Client: The target is a HigA family addiction module antidote protein from Synechococcales: MKTPELRDPATPGEGLDEEFLKPLGISAYKLCSETGLGQTQVGEIIKGRRRIADETDAALCKYLGLSRAYWRRMQISYDQRKKARKLRAIEDNIIPCAGPNLRKTKHELVGC
The starting antibody Fv, numbered sequentially along each chain, is: VH: EVQLLESGGGLVQPGGSLRLSCAASGFTFSILLASWVRQAPGKGLEWVSAIDIVLGDTYYADSVKGRFTISRDNSKNTLYLQMNSLRAEDTAVYYCAKGKRLKYYWGQGTLVTVSS VL: DIQMTQSPSSLSASVGDRVTITCRASQSNKLLLNWYQQKPGKAPKLLIYAASNLKSGVPSRFSGSGSGTDFTLTISSLQPEDFATYYCQQSILTSPSTFGQGTKVEIK

Co-folded model of the target and the binder:
């Protein structure tokens, strides 16, 4: 059994806290005060219990000097890594569409 | 503790190629860019290239676009710089730098000399 | 691309002097402005990160300040080991970073 301290992937909110807030000395209170984000909202994000919505991303990006959508892209990367086995299983059950080259060596044309 | 070790520098003729490596150790989670920075003899620091370790996006200085390729192997915690079509002005000590909690840690550098 | 203009390019000072080095960025990003010290033959050493945060182990005579596009590194009382070249850097998480051209601090 692995302890939680040994997990490699961090949520976007854990990344926010560990890579920005702690090193900059920014408390969750100060972040909320200066961005208008809710304290419960920020606390849940940091704990990995809440996803980062577009409005929250915009506020965090502006506050931290990052390009818009930075946290949304981190969320997508995390979600895909967390579900990697499930996503591969879905892909393994799908045959790609033949696309614009509809001619095939089989005797049947396949198209999208 | 983060430790960085560059390798792969050497003497090469103009037009030649080299591949630099940077082996890193320590906690590897970071949302900061992993970077190559160079310093020509007697000159200042020049950022060369960066890669986002998590997202995979790559960035290049205009002076090296099309000639240099940054990559990483996260399973080996290693950063690479493939340098092609080398020119005399690419002569420099090349440092890798990797971020942890907004702090960049630097290797000792590896010398690349491009001359006939 | 963000351009960094550092001033002065060199200065001469005596031990005990207050030294001020400035850095102007072409675009504002105070949270990712770093200061480095480099001695001949050595890799750069981080002094200040995010404009004003002193790295652990760096003497308290070093300080950073500034906002917007104008940033300052101050050495409150220059010591013999502080003779070096100093660089500012705009460090950007998702786009290229650039360095100032450097400021060489020499003994008067």
């Amino acid at each position: 059994m692995k302890t939680p301290e040994l997990r490699d992937p961090a949520t976007p909110g854990e990344g926010l806290d560990e890579e920005f807030l702690k090193p900059l000395g920014i408390s969750a209170y100060k972040l909320c005060s200066e961005t208008g984000l809710g304290q419960t909202q920020v606390g849940e994000i940091i704990k990995g219990r809440r996803r980062i919505a577009d409005e929250t991303d915009a506020a965090l990006c502006k506050y931290l000097g990052l390009s818009r959508a930075y946290w949304r892209r981190m969320q997508i990367s995390y979600d895909q890594r967390k579900k990697a086995r499930k996503l591969r299983a879905i892909e393994d059950n799908i045959i790609p569409c033949a696309g614009p080259n509809l001619r095939k060596t089989k005797h049947e044309l396949v198209g999208c | 503790e983060v430790q960085l070790l560059e390798s792969g520098g050497g003497l090469v003729q103009p037009g030649g190629s080299l591949r630099l490596s940077c082996a890193a150790s320590g906690f590897t989670f970071s949302i900061l860019l992993a970077s190559w920075v160079r310093q020509a003899p007697g000159k200042g620091l020049e950022w060369v290239s960066a890669i986002d370790i998590v997202l995979g996006d790559t960035y290049y200085a205009d002076s090296v676009k099309g000639r240099f390729t940054i990559s990483r192997d996260n399973s080996k915690n290693t950063l690479y710089l493939q340098m092609n079509s080398l020119r005399a002005e690419d002569t420099a000590v090349y440092y890798c730098a990797k971020g942890k909690r907004l702090k960049y840690y630097w290797g000792q550098g590896t010398l690349v000399t491009v001359s006939s | 691309d963000i351009q960094m203009t550092q001033s002065p390019s060199s200065l001469s000072a005596s031990v005990g002097d207050r030294v001020t080095i400035t850095c102007r960025a072409s675009q504002s990003n105070k949270l990712l402005l770093n200061w480095y010290q480099q001695k001949p033959g050595k890799a750069p050493k981080l002094l200040i990160y995010a404009a004003s945060n002193l790295k652990s182990g760096v003497p308290s005579r070093f300080s950073g300040s500034g906002s917007g596009t104008d940033f300052t590194l101050t050495i409150s009382s220059l010591q013999p080991e502080d003779f070096a070249t100093y660089y500012c850097q705009q460090s950007i998480l998702t786009s290229p970073s650039t360095f100032g051209q450097g400021t060489k601090v020499e003994i008067k």

Consultant: Every structure and binding outcome here is computed, not measured.

Client: What verdict would you give VH I31V/L55F/R101F?

Consultant: Unfavourable; predicted binding goes down. In the parent, I31 packs against target E19, F20, Y70 and W71, L55 against Y70, R73 and M74, and R101 salt-bridges E18. Phenylalanine cannot keep that bridge, but the candidate has no reliable pose, so blame is unassigned.

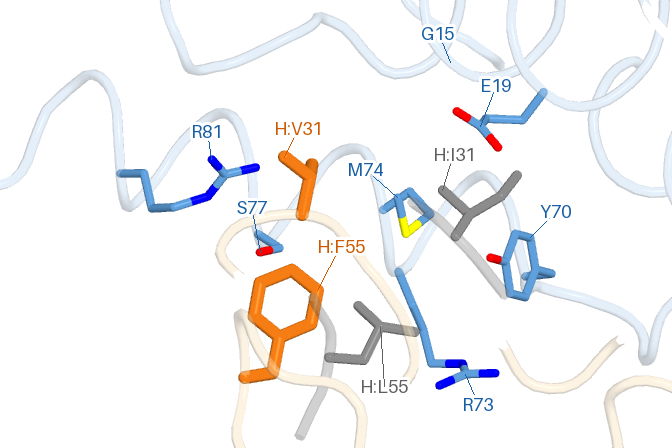
VH I31V/L55F overlaid on the parent's pose near target E19, Y70 and M74, with old side chains gray, new ones orange and target residues blue. Each close-up shows one of several predicted models, with close polar atoms joined by dashes; a bond that most other predictions lack is treated as absent in the text.

Client: Which way does VH L55K/K100P with VL N29I shift affinity?

Consultant: Downward; predicted affinity drops. K100 and N29 only graze target E19 and G65. Lysine at 55 may be repelled by target R73, though no dependable pose emerges to check.

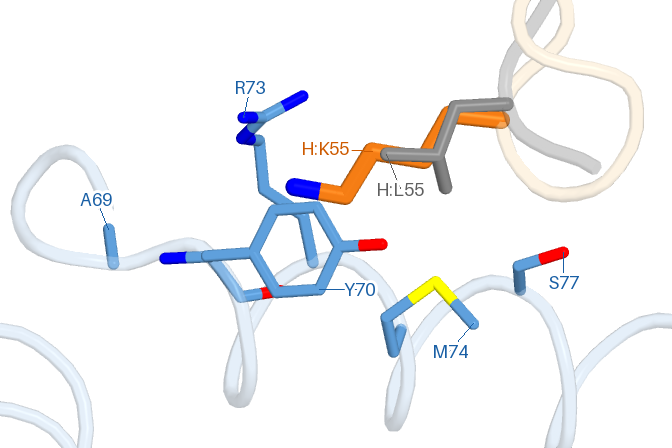
VH L55K overlaid on the parent's pose near target Y70, R73 and M74.

Client: Is binding lost with VL K30N?

Consultant: No, it's predicted to be preserved. Neither side chain contacts the target steadily. The parent stays.

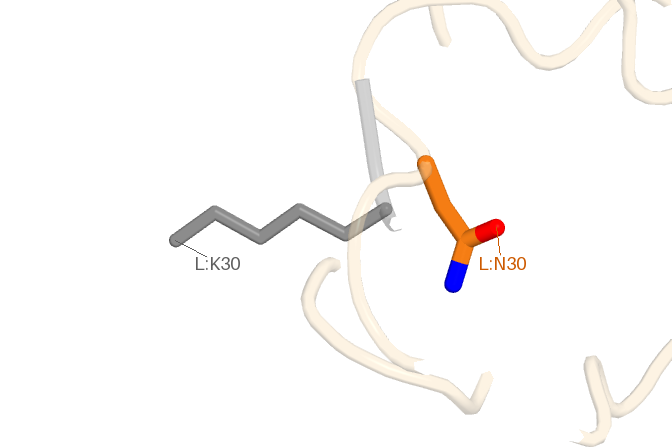
VL K30N, with no target residue close enough to draw.

Client: Is the effect of VH D52N/D57E/R101N positive, negative or null?

Consultant: Strongly positive, by prediction, making this the parent. Position 52 still skims target Y70. The longer E57 keeps the salt bridge to target R73 and adds packing, while N101 gives up the bridge to E18. The pose shifts: VH T28 hydrogen-bonds backbone to backbone with target R7, and VH F29 gains R7 and P9. No single substitution can take the credit.

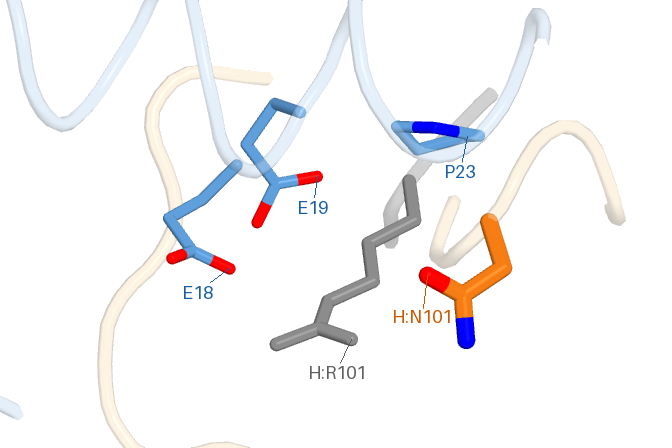
VH R101N beside target E18, E19 and P23.

Client: True or false: VH F29Y/V54I with VL T94S costs binding.

Consultant: True; much is lost in the prediction. Y29 abandons phenylalanine's packing on target R7, P9, E14, E18 and E19, perhaps because its hydroxyl fits poorly. I54 keeps target M74 but loses P9. S94 trades packing on target L66 and Y70 for a hydrogen bond to S67's backbone.

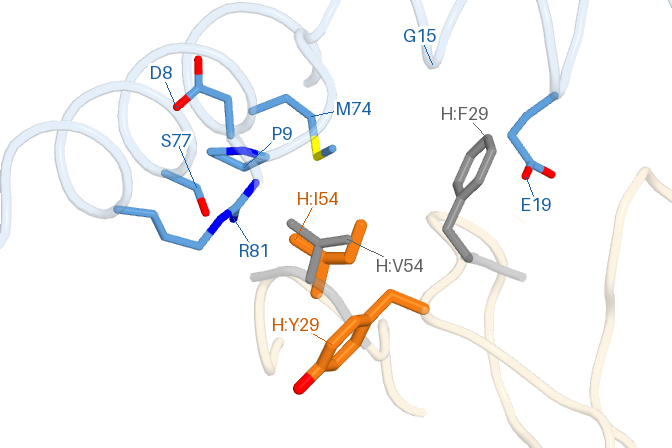
VH F29Y/V54I near target P9, E19 and M74.

Client: How does VH F29Y/I31R/E57Y alter the interaction?

Consultant: The modelled interaction is greatly diminished, with no trustworthy pose. Plausibly, arginine suits the hydrophobic patch at target F20, W71 and M74 less than isoleucine does, and Y57 cannot salt-bridge target R73.

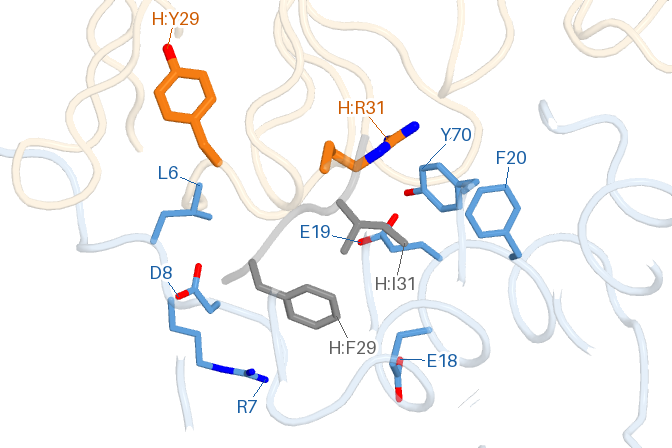
VH I31R/F29Y overlaid on the parent's pose near target R7, F20 and Y70.

Client: What is your verdict on VL L32Y?

Consultant: Favourable; predicted binding goes up. Leucine makes no lasting contact, whereas tyrosine packs against target L64 and hydrogen-bonds to its backbone, probably thanks to its reach and hydroxyl. This becomes the parent.

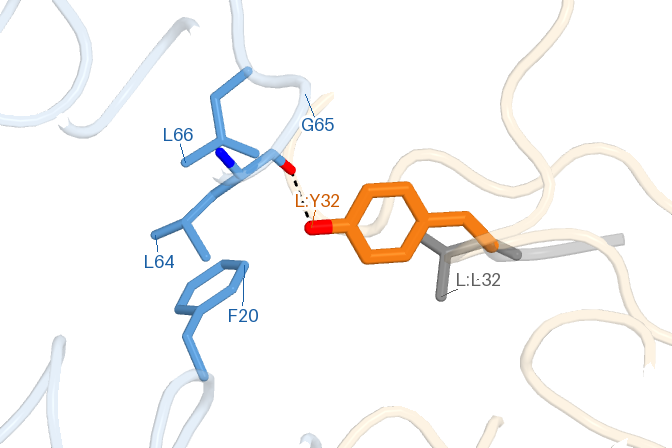
VL L32Y beside target F20 and L64.

Client: Where does VH N101S with VL Y32E/I92L move affinity?

Consultant: Sharply downward, as predicted. S101 retains target P23 but loses the hydrogen bonds the current parent makes to E18 and E19. E32 exchanges target L64 for L24, bringing charge to a hydrophobic surface. L92 loses a faint touch on target G65. The substitutions' shares are unresolved.

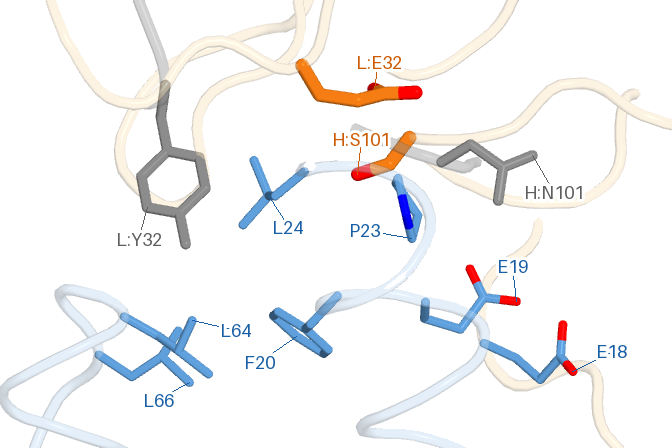
VH N101S and VL Y32E near target E18, P23 and L64.

Client: Is binding lost with VH F29R?

Consultant: Yes, computed binding declines. Arginine only brushes target E18, the ring's packing on R7, P9 and E14 disappears, and the pose shifts. Hydrophobic packing seems to matter more here than an opposite charge for the glutamates.

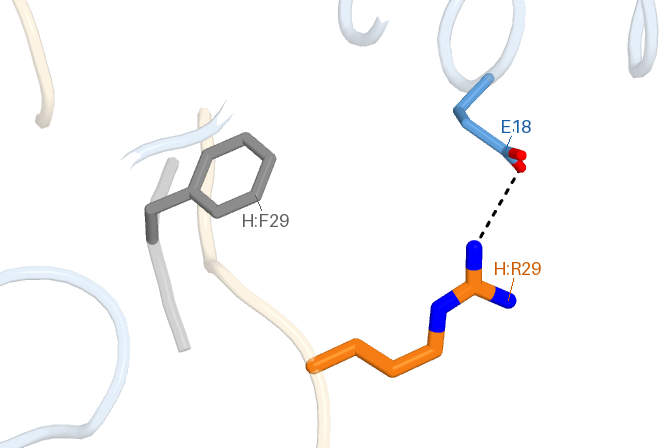
VH F29R near target E18, with the old binder overlaid on the new pose.

Client: Is VL K30N/I92G positive, negative or null?

Consultant: Positive in the prediction, and both substitutions carry forward. Neither new residue holds a target contact; I92 only grazes G65 beforehand. K30N alone is neutral on an earlier parent, which hints at I92G, but the contacts don't explain the gain.

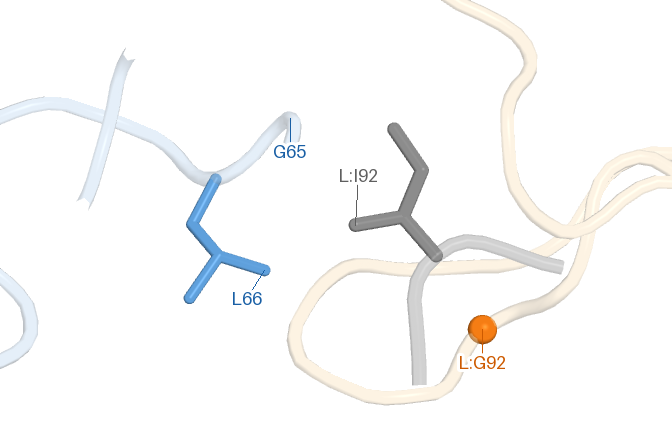
VL I92G near target G65 and L66.

Client: True or false: VH K100L with VL Y32R/T94V costs binding.

Consultant: True; the predicted loss is large. L100 still skims target E19, and V94 keeps L66 and Y70. R32 hydrogen-bonds to the target backbone at L64 and G65 but loses tyrosine's packing on F20 and L64, a plausible though unisolated cause.

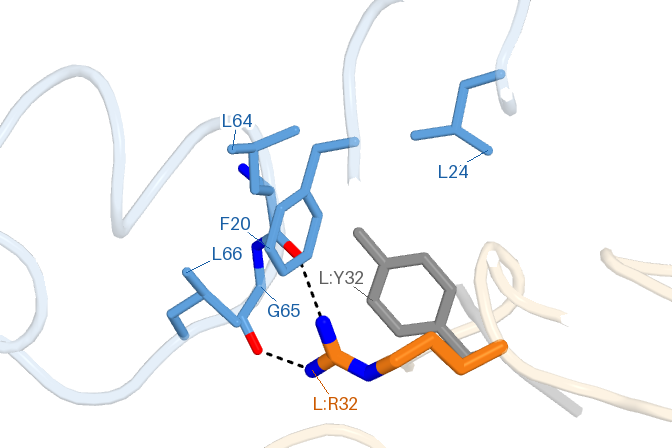
VL Y32R beside target F20, L64 and G65.

Client: What does VH L55Y/L102I do to the interaction?

Consultant: It is much diminished in the model. I102 keeps target P23 and L24 and adds F20. Y55 keeps target M74 but loses R73, and VH E57 stops packing there too, so the bulkier ring may fit poorly.

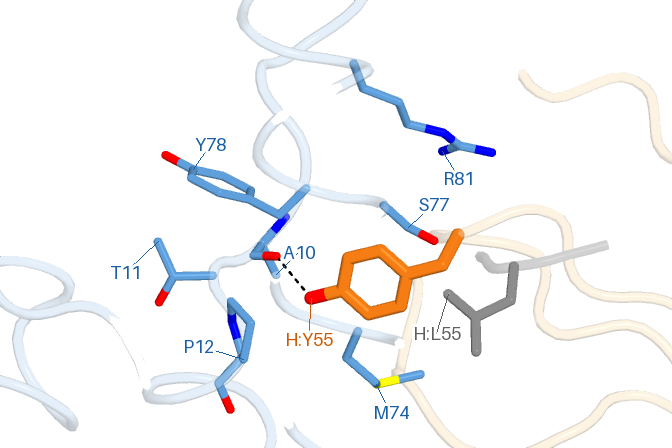
VH L55Y near target M74, S77 and R81.

Client: Your verdict on VH S30K?

Consultant: Unfavourable; expected binding falls. Serine packs against target L6, which lysine hardly touches, and VH framework residue N74 loses its backbone hydrogen bond to L6. The long, charged side chain may unsettle this loop.

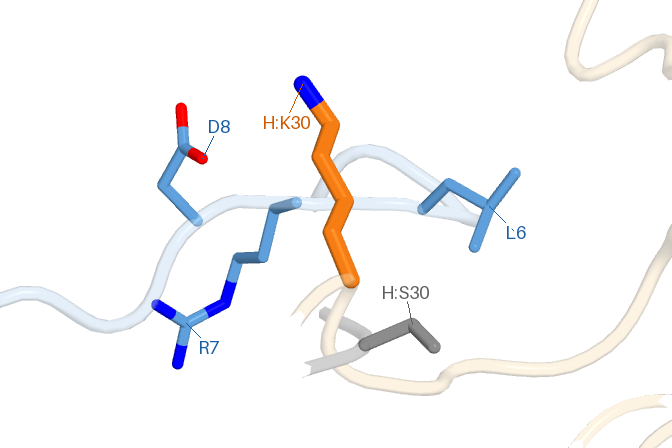
VH S30K beside target L6, R7 and D8.

Client: Predict the direction for VH L55R.

Consultant: Downward; affinity likely drops steeply. Arginine keeps leucine's packing on target R73 and M74 and adds S77, but puts a positive charge beside R73, suggesting repulsion. VH T28 and F29 also release target R7.

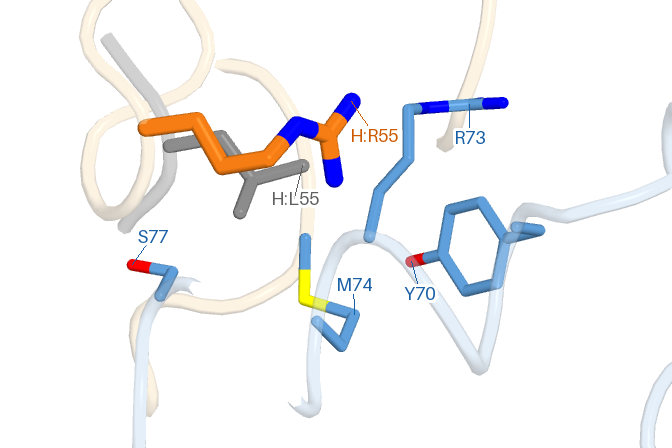
VH L55R beside target R73, M74 and S77.

Client: Is binding lost with VH E57F?

Consultant: Yes, predicted binding declines greatly. Phenylalanine still packs on target R73, but the salt bridge goes, as does VH T28's bond to target R7. Packing apparently cannot replace the charge pair.

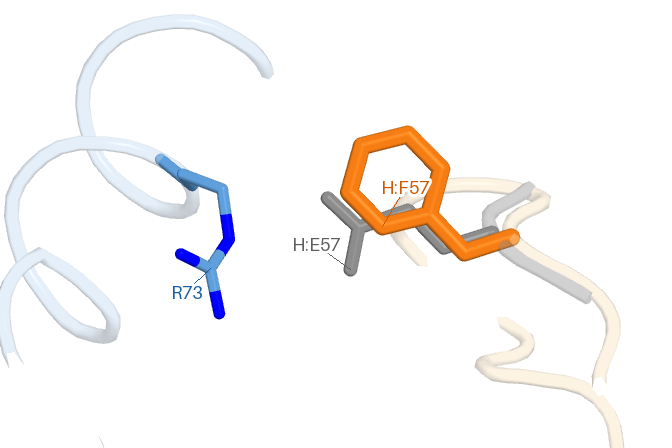
VH E57F beside target R73.

Client: Which design is best overall, and what does this target want?

Consultant: VH D52N/D57E/R101N with VL K30N/L32Y/I92G, predicted to bind far better than the start, with a confidently modelled interface: VH: EVQLLESGGGLVQPGGSLRLSCAASGFTFSILLASWVRQAPGKGLEWVSAINIVLGETYYADSVKGRFTISRDNSKNTLYLQMNSLRAEDTAVYYCAKGKNLKYYWGQGTLVTVSS VL: DIQMTQSPSSLSASVGDRVTITCRASQSNNLYLNWYQQKPGKAPKLLIYAASNLKSGVPSRFSGSGSGTDFTLTISSLQPEDFATYYCQQSGLTSPSTFGQGTKVEIK

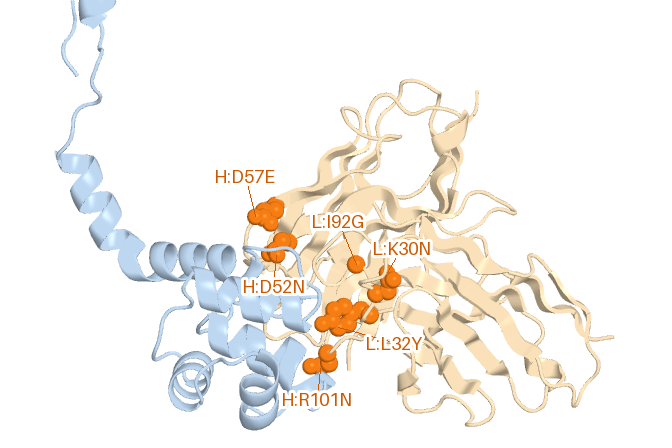
The final complex, target pale blue and binder pale orange, with substituted side chains as orange spheres.

Consultant: The predictions favor a largely hydrophobic interface with one salt bridge. In CDR-H1, they favor phenylalanine at VH 29 against target R7 and P9, a small serine at VH 30 against L6, and isoleucine at VH 31 against F20, W71 and M74, with VH T28 bonding to the target's backbone. In CDR-H2, target R73 appears to want glutamate at VH 57 beside leucine at VH 55. In CDR-H3, VH N101 and L102 cover target P23 and L24, though neither is varied alone. Tyrosine at VL 32 is favored for both packing and hydrogen bonding at target L64.

Avoid arginine at VH 29 or 55, lysine at VH 30, and losing the acid at VH 57. Aromatics at VH 55, tyrosine at VH 29 and charges at VL 32 also fare poorly in the predictions, but appear only alongside other substitutions.